How does a binder grip a surface where acidic side chains and an arginine lie among leucine, phenylalanine and proline? It has to cover the nonpolar groups while giving partners to any charges it shields from water. Here a nanobody faces that problem on an RlpA-like protein double-psi beta-barrel domain-containing protein from Dikarya.

Target sequence: MFRSTIISTVLATTYFGTAAAFIGDATLFRPAIGACGAVSVDSDSVVALSPSQYANGTHCLQHILVHANGRTVDAIVVDLCPDCGSGSIALSPSAFFKLAPIDTGTGIIHVTWEFE

Starting nanobody: EVQLVESGGGLVQAGGSLRLFCAASGFTFSKFSMAWLRQAPGKRREWVADISKGGRTNYADSVKDRFTISRDNAKNTVSLQMNSLKPEDTAIYFCARNLYSDHRGPLTDEEDYDYWGQGTQVTVSS

Here is the predicted structure of the unmutated complex.
Amino acid sequence: MFRSTIISTVLATTYFGTAAAFIGDATLFRPAIGACGAVSVDSDSVVALSPSQYANGTHCLQHILVHANGRTVDAIVVDLCPDCGSGSIALSPSAFFKLAPIDTGTGIIHVTWEFE
Amino acid sequence: EVQLVESGGGLVQAGGSLRLFCAASGFTFSKFSMAWLRQAPGKRREWVADISKGGRTNYADSVKDRFTISRDNAKNTVSLQMNSLKPEDTAIYFCARNLYSDHRGPLTDEEDYDYWGQGTQVTVSS
Repeated sequence: MFRSTIISTVLATTYFGTAAAFIGDATLFRPAIGACGAVSVDSDSVVALSPSQYANGTHCLQHILVHANGRTVDAIVVDLCPDCGSGSIALSPSAFFKLAPIDTGTGIIHVTWEFE
Repeated sequence: EVQLVESGGGLVQAGGSLRLFCAASGFTFSKFSMAWLRQAPGKRREWVADISKGGRTNYADSVKDRFTISRDNAKNTVSLQMNSLKPEDTAIYFCARNLYSDHRGPLTDEEDYDYWGQGTQVTVSS
């Protein structure tokens, strides 16, 4: 009486390997009619991307997660930041001040971020 | 401490030129948009010109083609070259840091600027 032990190979697939994270500065911008065609206001959690990540609007209305100072904010891509270097972004006041309390006076924070 | 210090104002005859300078300190100058605003006697402060961190410029219609804003990130300075001056250009000129580092049009509200210089007087005689 031999019981064959079937070794079930559980393939641990990591469906969400580290998404490509971007690194840069985040600065404030005042939302209005953005390059994506939507109208946004300061209380909306929205972002403008550098030309390289804006990619001619291919990411319009997608969400990103932005990390700084042990905090995270979700923001919707609505605009182009023409003067942002690759990886740098501009955040609406709502998004920016969730990552950085107003008391710093610097107006710039270091961030990492990824597309959701 | 953020500081903005204007200089270069003075008395000039109509048709003349002046160059204003703004020395900035206490922040990473190259990462901010900067502006010049002016206040004539008995009038509200008005936006004159701005320059983005990447060097893109905007001008009020009243000064377009006569004034040139520029920046020198190595010296932390913003300049305003004012040519073909008119008596209507008489004002106190203020250097200001934009609260918003990226914008596509003029930010005309005083609440859009978080730091101001003391101002420099420009007087254009007829």

Every structure is computed, and every effect comes from comparing predicted interfaces rather than from measurement. Numbering is sequential along each chain and follows no antibody scheme. Substitutions are always in the binder and are made on the current lead, initially the starting nanobody.

## Trial 1: D102S

D102, in the binder's CDR3, rests against target C81, close to the like charge of target D83. What happens to predicted binding with D102S is that it stays put. Serine keeps the C81 contact and removes the like-charge pairing, but that relief brings no evident benefit here, and the substitution is dropped.

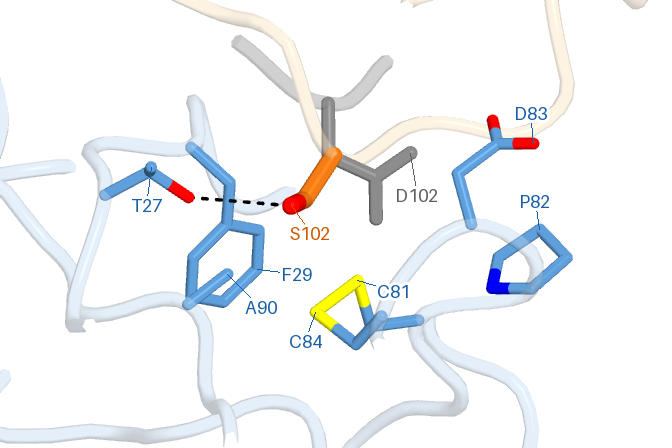
D102S near target C81, P82 and D83, with the old side chain gray, the new one orange and target residues blue. Dashes in these pictures mark polar contacts in a single prediction; some don't hold up in repeat predictions, and the text doesn't count them.

## Trial 2: K31L+Y100F+R104Y+L107V

In CDR1, K31 pairs with target D25 and touches I108. In CDR3, Y100 lies against target L28, F29, R30 and P93, R104 pairs with target D79, and L107 has no stable partner. With all four replaced, the binder's modelled hold loosens. No reliable binding geometry emerges, so no single substitution can be blamed, and the current lead stands.

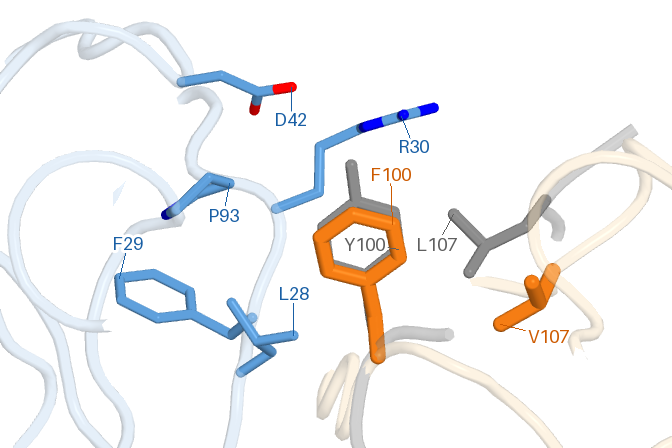
Y100F and L107V, with target L28, F29, R30 and P93.

## Trial 3: S52N

S52, in CDR2, hydrogen-bonds to target D83. The computed effect of S52N is neutral for binding. Asparagine's amide appears to do the job of the serine hydroxyl, since that bond survives, although binder S101 loses hydrogen bonds to target T27 and L28. Serine stays.

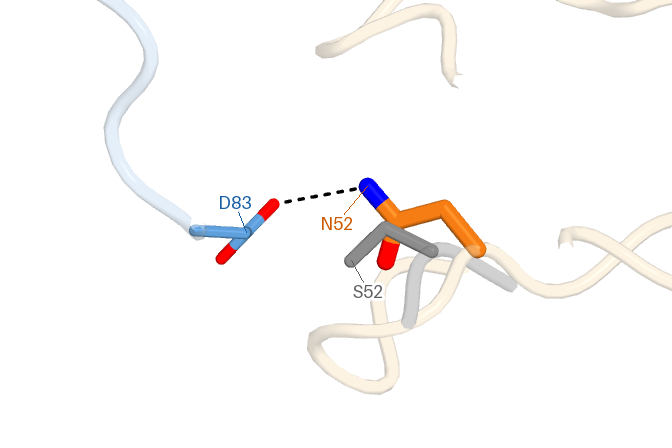
S52N beside target D83.

## Trial 4: R104N

R104 forms a salt bridge from CDR3 to target D79, and R104N puts a shorter, neutral side chain there. Predicted binding goes up, making this the current lead. N104 only grazes target A32, so the contacts do not explain the gain. Possibly the bridge did not repay the cost of ordering and desolvating a long, charged side chain.

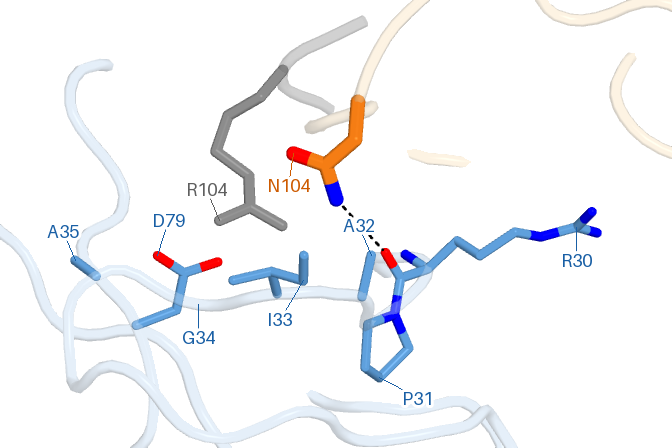
R104N, with target R30, A32 and D79.

## Trial 5: K53S+Y100F+D102S+N104R

K53, in CDR2, leans on target D83, and binder D102 sits near the same acid. Y100 covers its patch, now with a hydrogen bond to target R30, while N104 skims target A32. With these substitutions, the predicted hold is unchanged.

F100 keeps the packing, the two serines make little contact, and R104 regains target D79 while bonding to the backbone of target I33. Restoring arginine may cancel gains elsewhere, but the effects cannot be separated. None is kept.

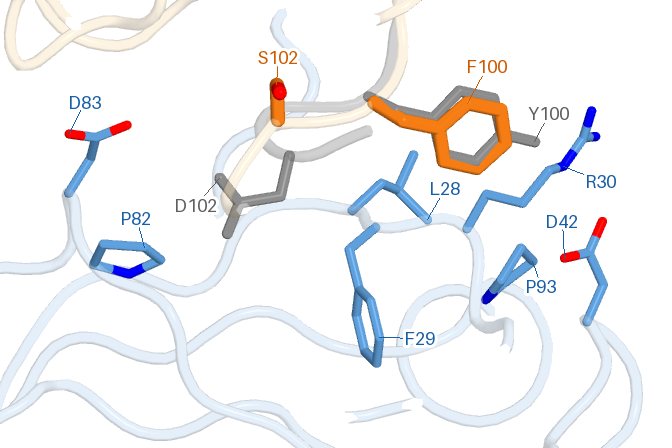
Y100F and D102S, with target L28, F29, R30 and D83.

## Trial 6: Y100P

Y100P replaces the aromatic ring that spans target L28, F29, R30 and P93 with proline. The computed effect is strongly unfavorable for binding, and the binder can no longer be placed with confidence. Proline offers less surface, lacks a backbone NH and restricts the chain, any of which could upset this stretch of CDR3. Tyrosine stays.

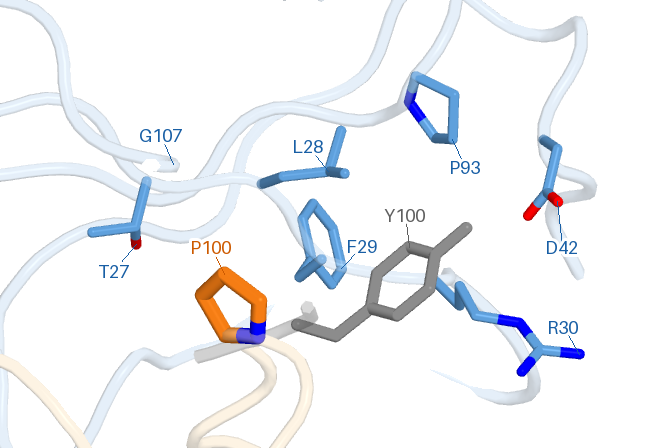
Y100P among target L28, F29, R30 and P93.

## Trial 7: K31L+S52Y+K53R+D112Y

Binder K31 and D112, the latter in CDR3, form salt bridges with target D25 and R30 respectively, while S52 and K53 both meet target D83. What happens to predicted binding when all four change is that it drops sharply. No trustworthy complex remains to inspect. Removing two salt bridges is a plausible cause, though added bulk in CDR2 could contribute. The set is discarded.

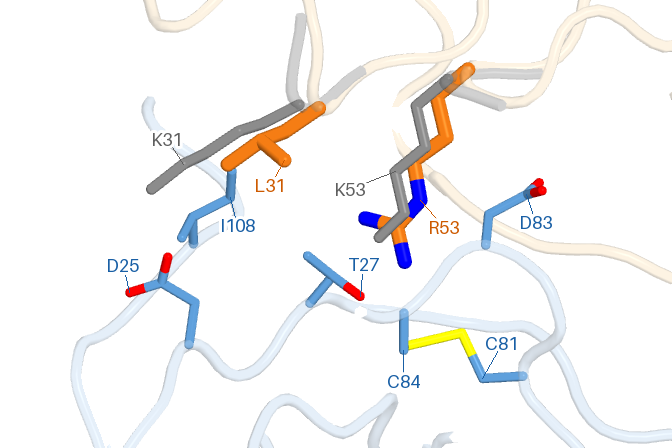
K53R and K31L, with target D25, D83 and I108.

## Trial 8: D112I

D112I exchanges the carboxylate paired with target R30 for a branched hydrocarbon. With it, the modelled hold loosens greatly, and the binder's placement becomes uncertain. Isoleucine can neither balance arginine's charge nor accept its hydrogen bonds through the side chain, which suggests that this salt bridge anchors the complex. Aspartate stays.

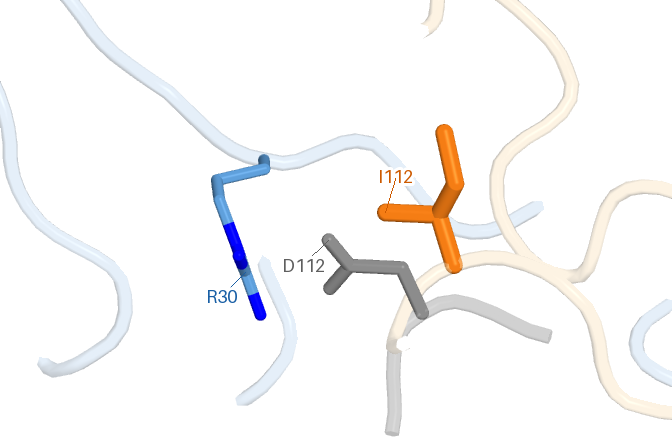
D112I beside target R30.

## Trial 9: S101F

S101, in CDR3, touches and hydrogen-bonds to target T27, and also bonds to the backbone of target L28. The computed effect of S101F is unfavorable for binding. Phenylalanine keeps the T27 packing and the bond between main chains, but loses the other hydrogen bonds. New contacts from binder F32 to target T106 and binder H103 to target F29 do not compensate. A small polar residue seems to fit better, and serine remains.

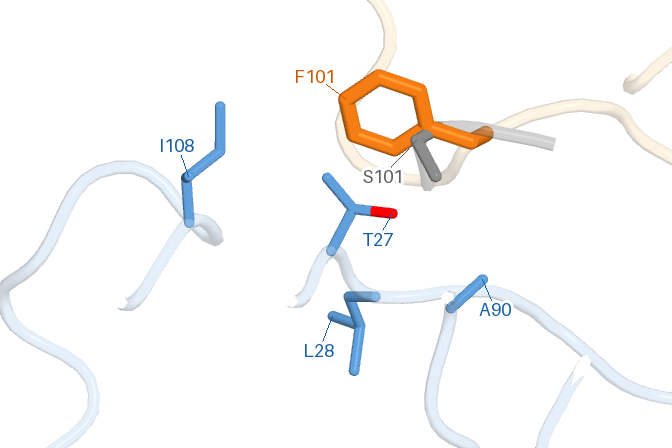
S101F, with target T27, L28, A90 and I108.

## Trial 10: D102S

D102 still lies near the negative charge of target D83, and D102S is now tried alongside N104. Predicted binding goes up, and the substitution joins the current lead.

S102 makes no lasting contact itself, but binder H103 gains packing against target F29 and P82, while S101 lets go of target T27. Easing the repulsion may let the loop settle differently. The same substitution was neutral alongside R104, so its value appears to depend on its neighbors.

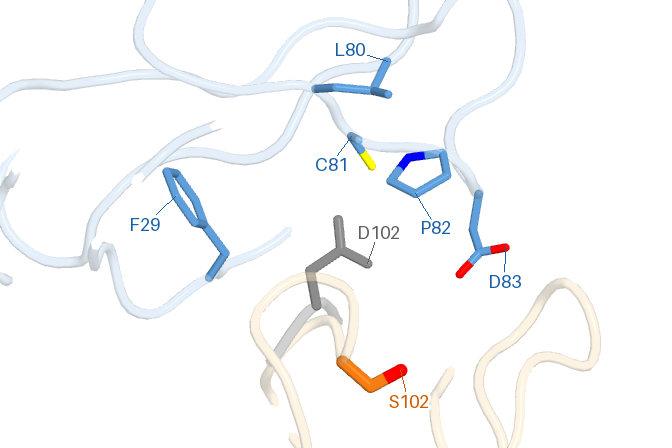
D102S, with target F29, P82 and D83.

## Trial 11: Y100F

Y100F, on its own this time, removes the hydroxyl from the ring lying against target L28, F29, R30 and P93. The binder's predicted hold is unchanged. Phenylalanine touches the same residues, suggesting that the hydroxyl adds little. The current lead keeps tyrosine.

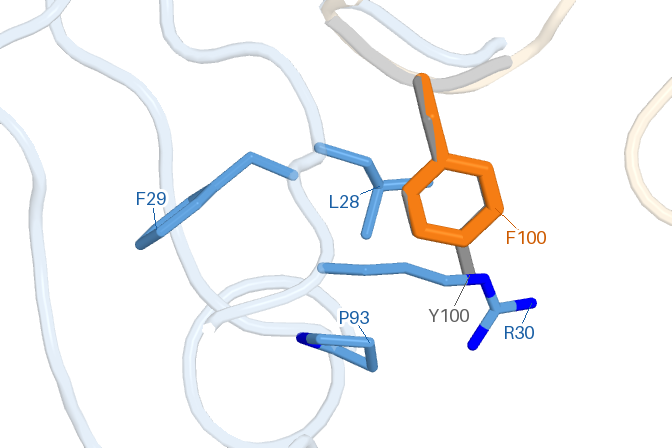
Y100F against target L28, F29, R30 and P93.

## Trial 12: S33T+S52T+Y100F+N104H

S33, in CDR1, has no regular partner, S52 bonds to target D83, and Y100 covers its usual patch. N104 now hydrogen-bonds to target D79 and the backbone of target R30. The computed effect of the four substitutions is neutral for binding.

T33 remains unengaged, T52 keeps its bond, and F100 loses target P93. H104 gives up R30 but bonds to and rests against D79. These exchanges seem largely to preserve the existing chemistry, and none is adopted.

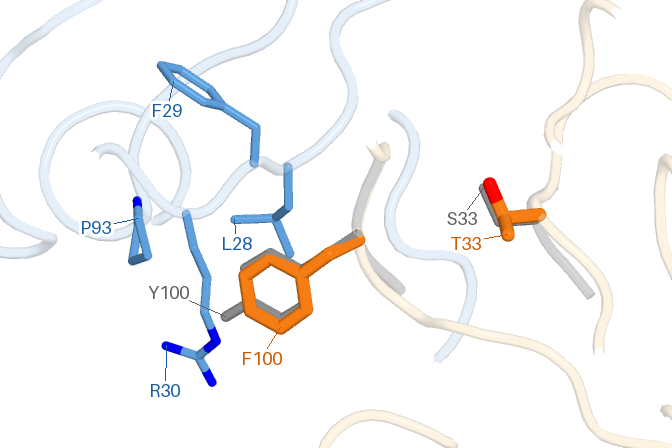
Y100F and S33T, with target L28, F29, R30 and P93.

## Trial 13: H103F

H103, in CDR3, nestles against target F29, C81 and P82 and hydrogen-bonds to target D79. What happens to predicted binding with H103F is that it stays about level. The larger ring also packs against target A48, D79 and A90, but cannot make the hydrogen bond. The gain and loss may cancel, and histidine stays.

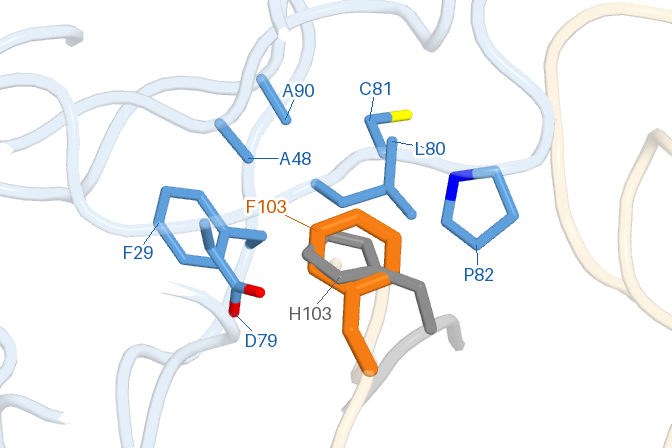
H103F among target F29, A48, D79, C81, P82 and A90.

## Trial 14: S52R+R56M+Y100I+N104W

In CDR2, S52 hydrogen-bonds to target D83 and R56 forms a salt bridge with it. Y100 covers its patch, and N104 bonds to target R30 and D79. With all four replaced, the modelled hold is much the same, so the current lead stands.

R52 takes over the salt bridge that M56 cannot make, and I100 touches the same residues as tyrosine. W104 lies against target F29, A48, D79, C81, P82 and A90, bonding to D79 and the L80 backbone, while binder H103 loses F29 and P82. The two rings appear to compete for one pocket, which could explain the lack of gain.

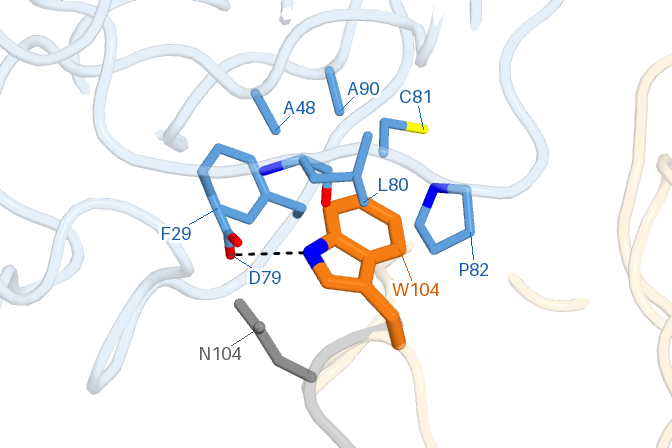
N104W among target F29, A48, D79, L80 and P82.

## Trial 15: D112E

D112E keeps the charge that pairs with target R30 and lengthens the side chain by one methylene. The computed effect is strongly unfavorable for binding, with no dependable arrangement of the complex. Charge alone is apparently insufficient, and the bridge probably needs aspartate's shorter reach. D112 is retained.

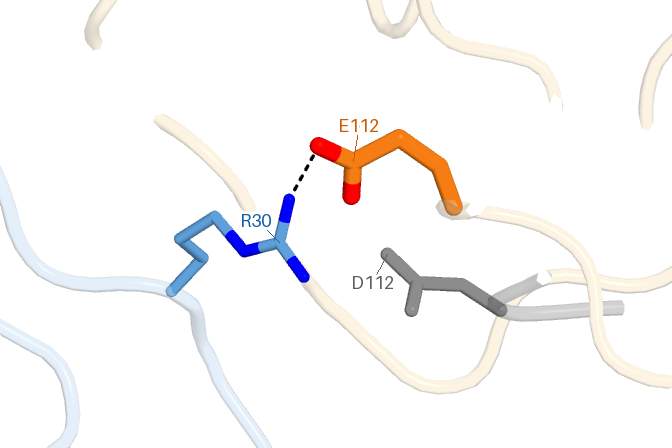
D112E beside target R30.

## Trial 16: K53S+N98A+Y100F+H103Y

K53 leans on target D83, N98 in CDR3 has no consistent contact, and Y100 covers its patch. H103 meets target F29, C81 and P82 and bonds to D79. With these substitutions, predicted binding rises sharply, and all four enter the current lead.

Y103 keeps histidine's contacts, hydrogen bond included, and adds packing against target A48 and D79. S53 only brushes D83, A98 stays unengaged, and F100 loses target P93. Binder R56 also loses its salt bridge, and N104 its bond to D79. Tyrosine is a plausible source of the gain, but this trial alone cannot assign credit.

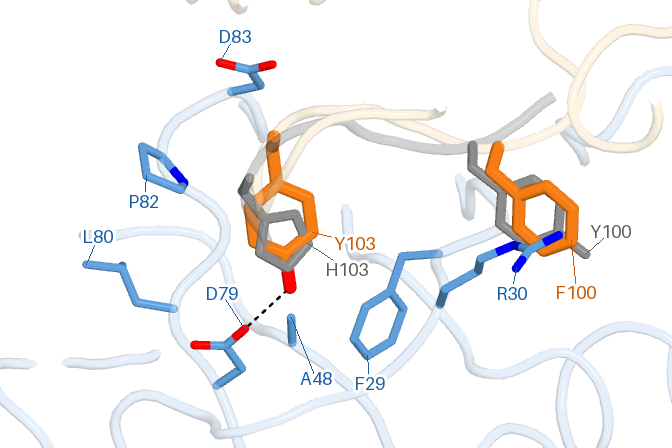
H103Y and Y100F, with target F29, R30, A48, D79 and P82.

## Trial 17: Y103H

Y103H restores histidine alone, where tyrosine contacts target F29, A48, D79, C81 and P82. The predicted hold loosens greatly, so tyrosine stays. Histidine retains F29, C81 and P82 but loses A48 and both interactions with D79. This isolates Y103 as important in this background, probably because it fills the pocket and bonds to the acid at once.

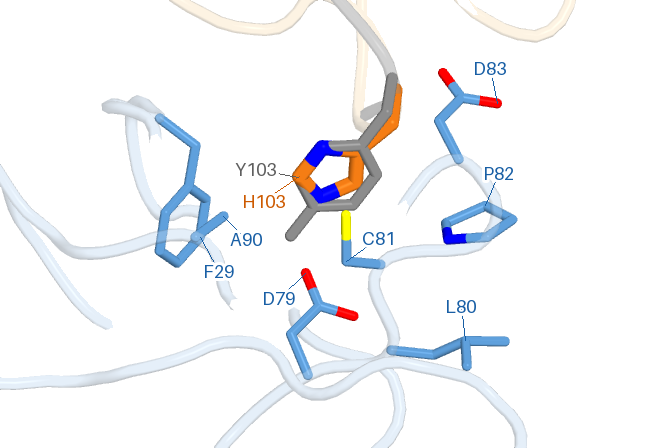
Y103H, with target F29, D79, C81 and P82.

## What the target favors

The best design overall carries K53S+N98A+Y100F+D102S+H103Y+R104N. It is predicted to bind far better than the starting nanobody, through a confidently modelled interface.

Final sequence: EVQLVESGGGLVQAGGSLRLFCAASGFTFSKFSMAWLRQAPGKRREWVADISSGGRTNYADSVKDRFTISRDNAKNTVSLQMNSLKPEDTAIYFCARALFSSYNGPLTDEEDYDYWGQGTQVTVSS

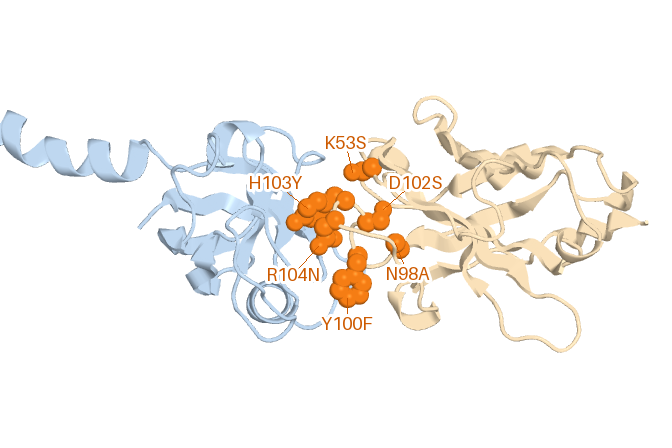
The final complex, with the target pale blue, the binder pale orange and side chains that differ from the start as orange spheres.

The predictions favor an interface carried by CDR3. Binder position 103 does best with tyrosine, offering a ring to the pocket around target F29 and P82 and a hydrogen bond to D79. Position 112 calls for aspartate opposite target R30. Position 100 needs nonpolar bulk over target L28, F29 and R30: tyrosine and phenylalanine serve equally, and isoleucine is tolerated in one combination. Small, neutral, polar residues suit the positions around them, with serine at 101 and 102 and asparagine at 104.

Outside CDR3, K31 pairs with target D25 and F32 covers target T106 and I108, though neither is tested alone. Position 52 accepts several hydrogen-bond donors facing target D83.

The predictions argue against proline at 100, a bulky ring at 101, and replacing D112, even with glutamate. They also favor shedding the arginine at 104 and, once it is gone, the acid at 102 beside target D83.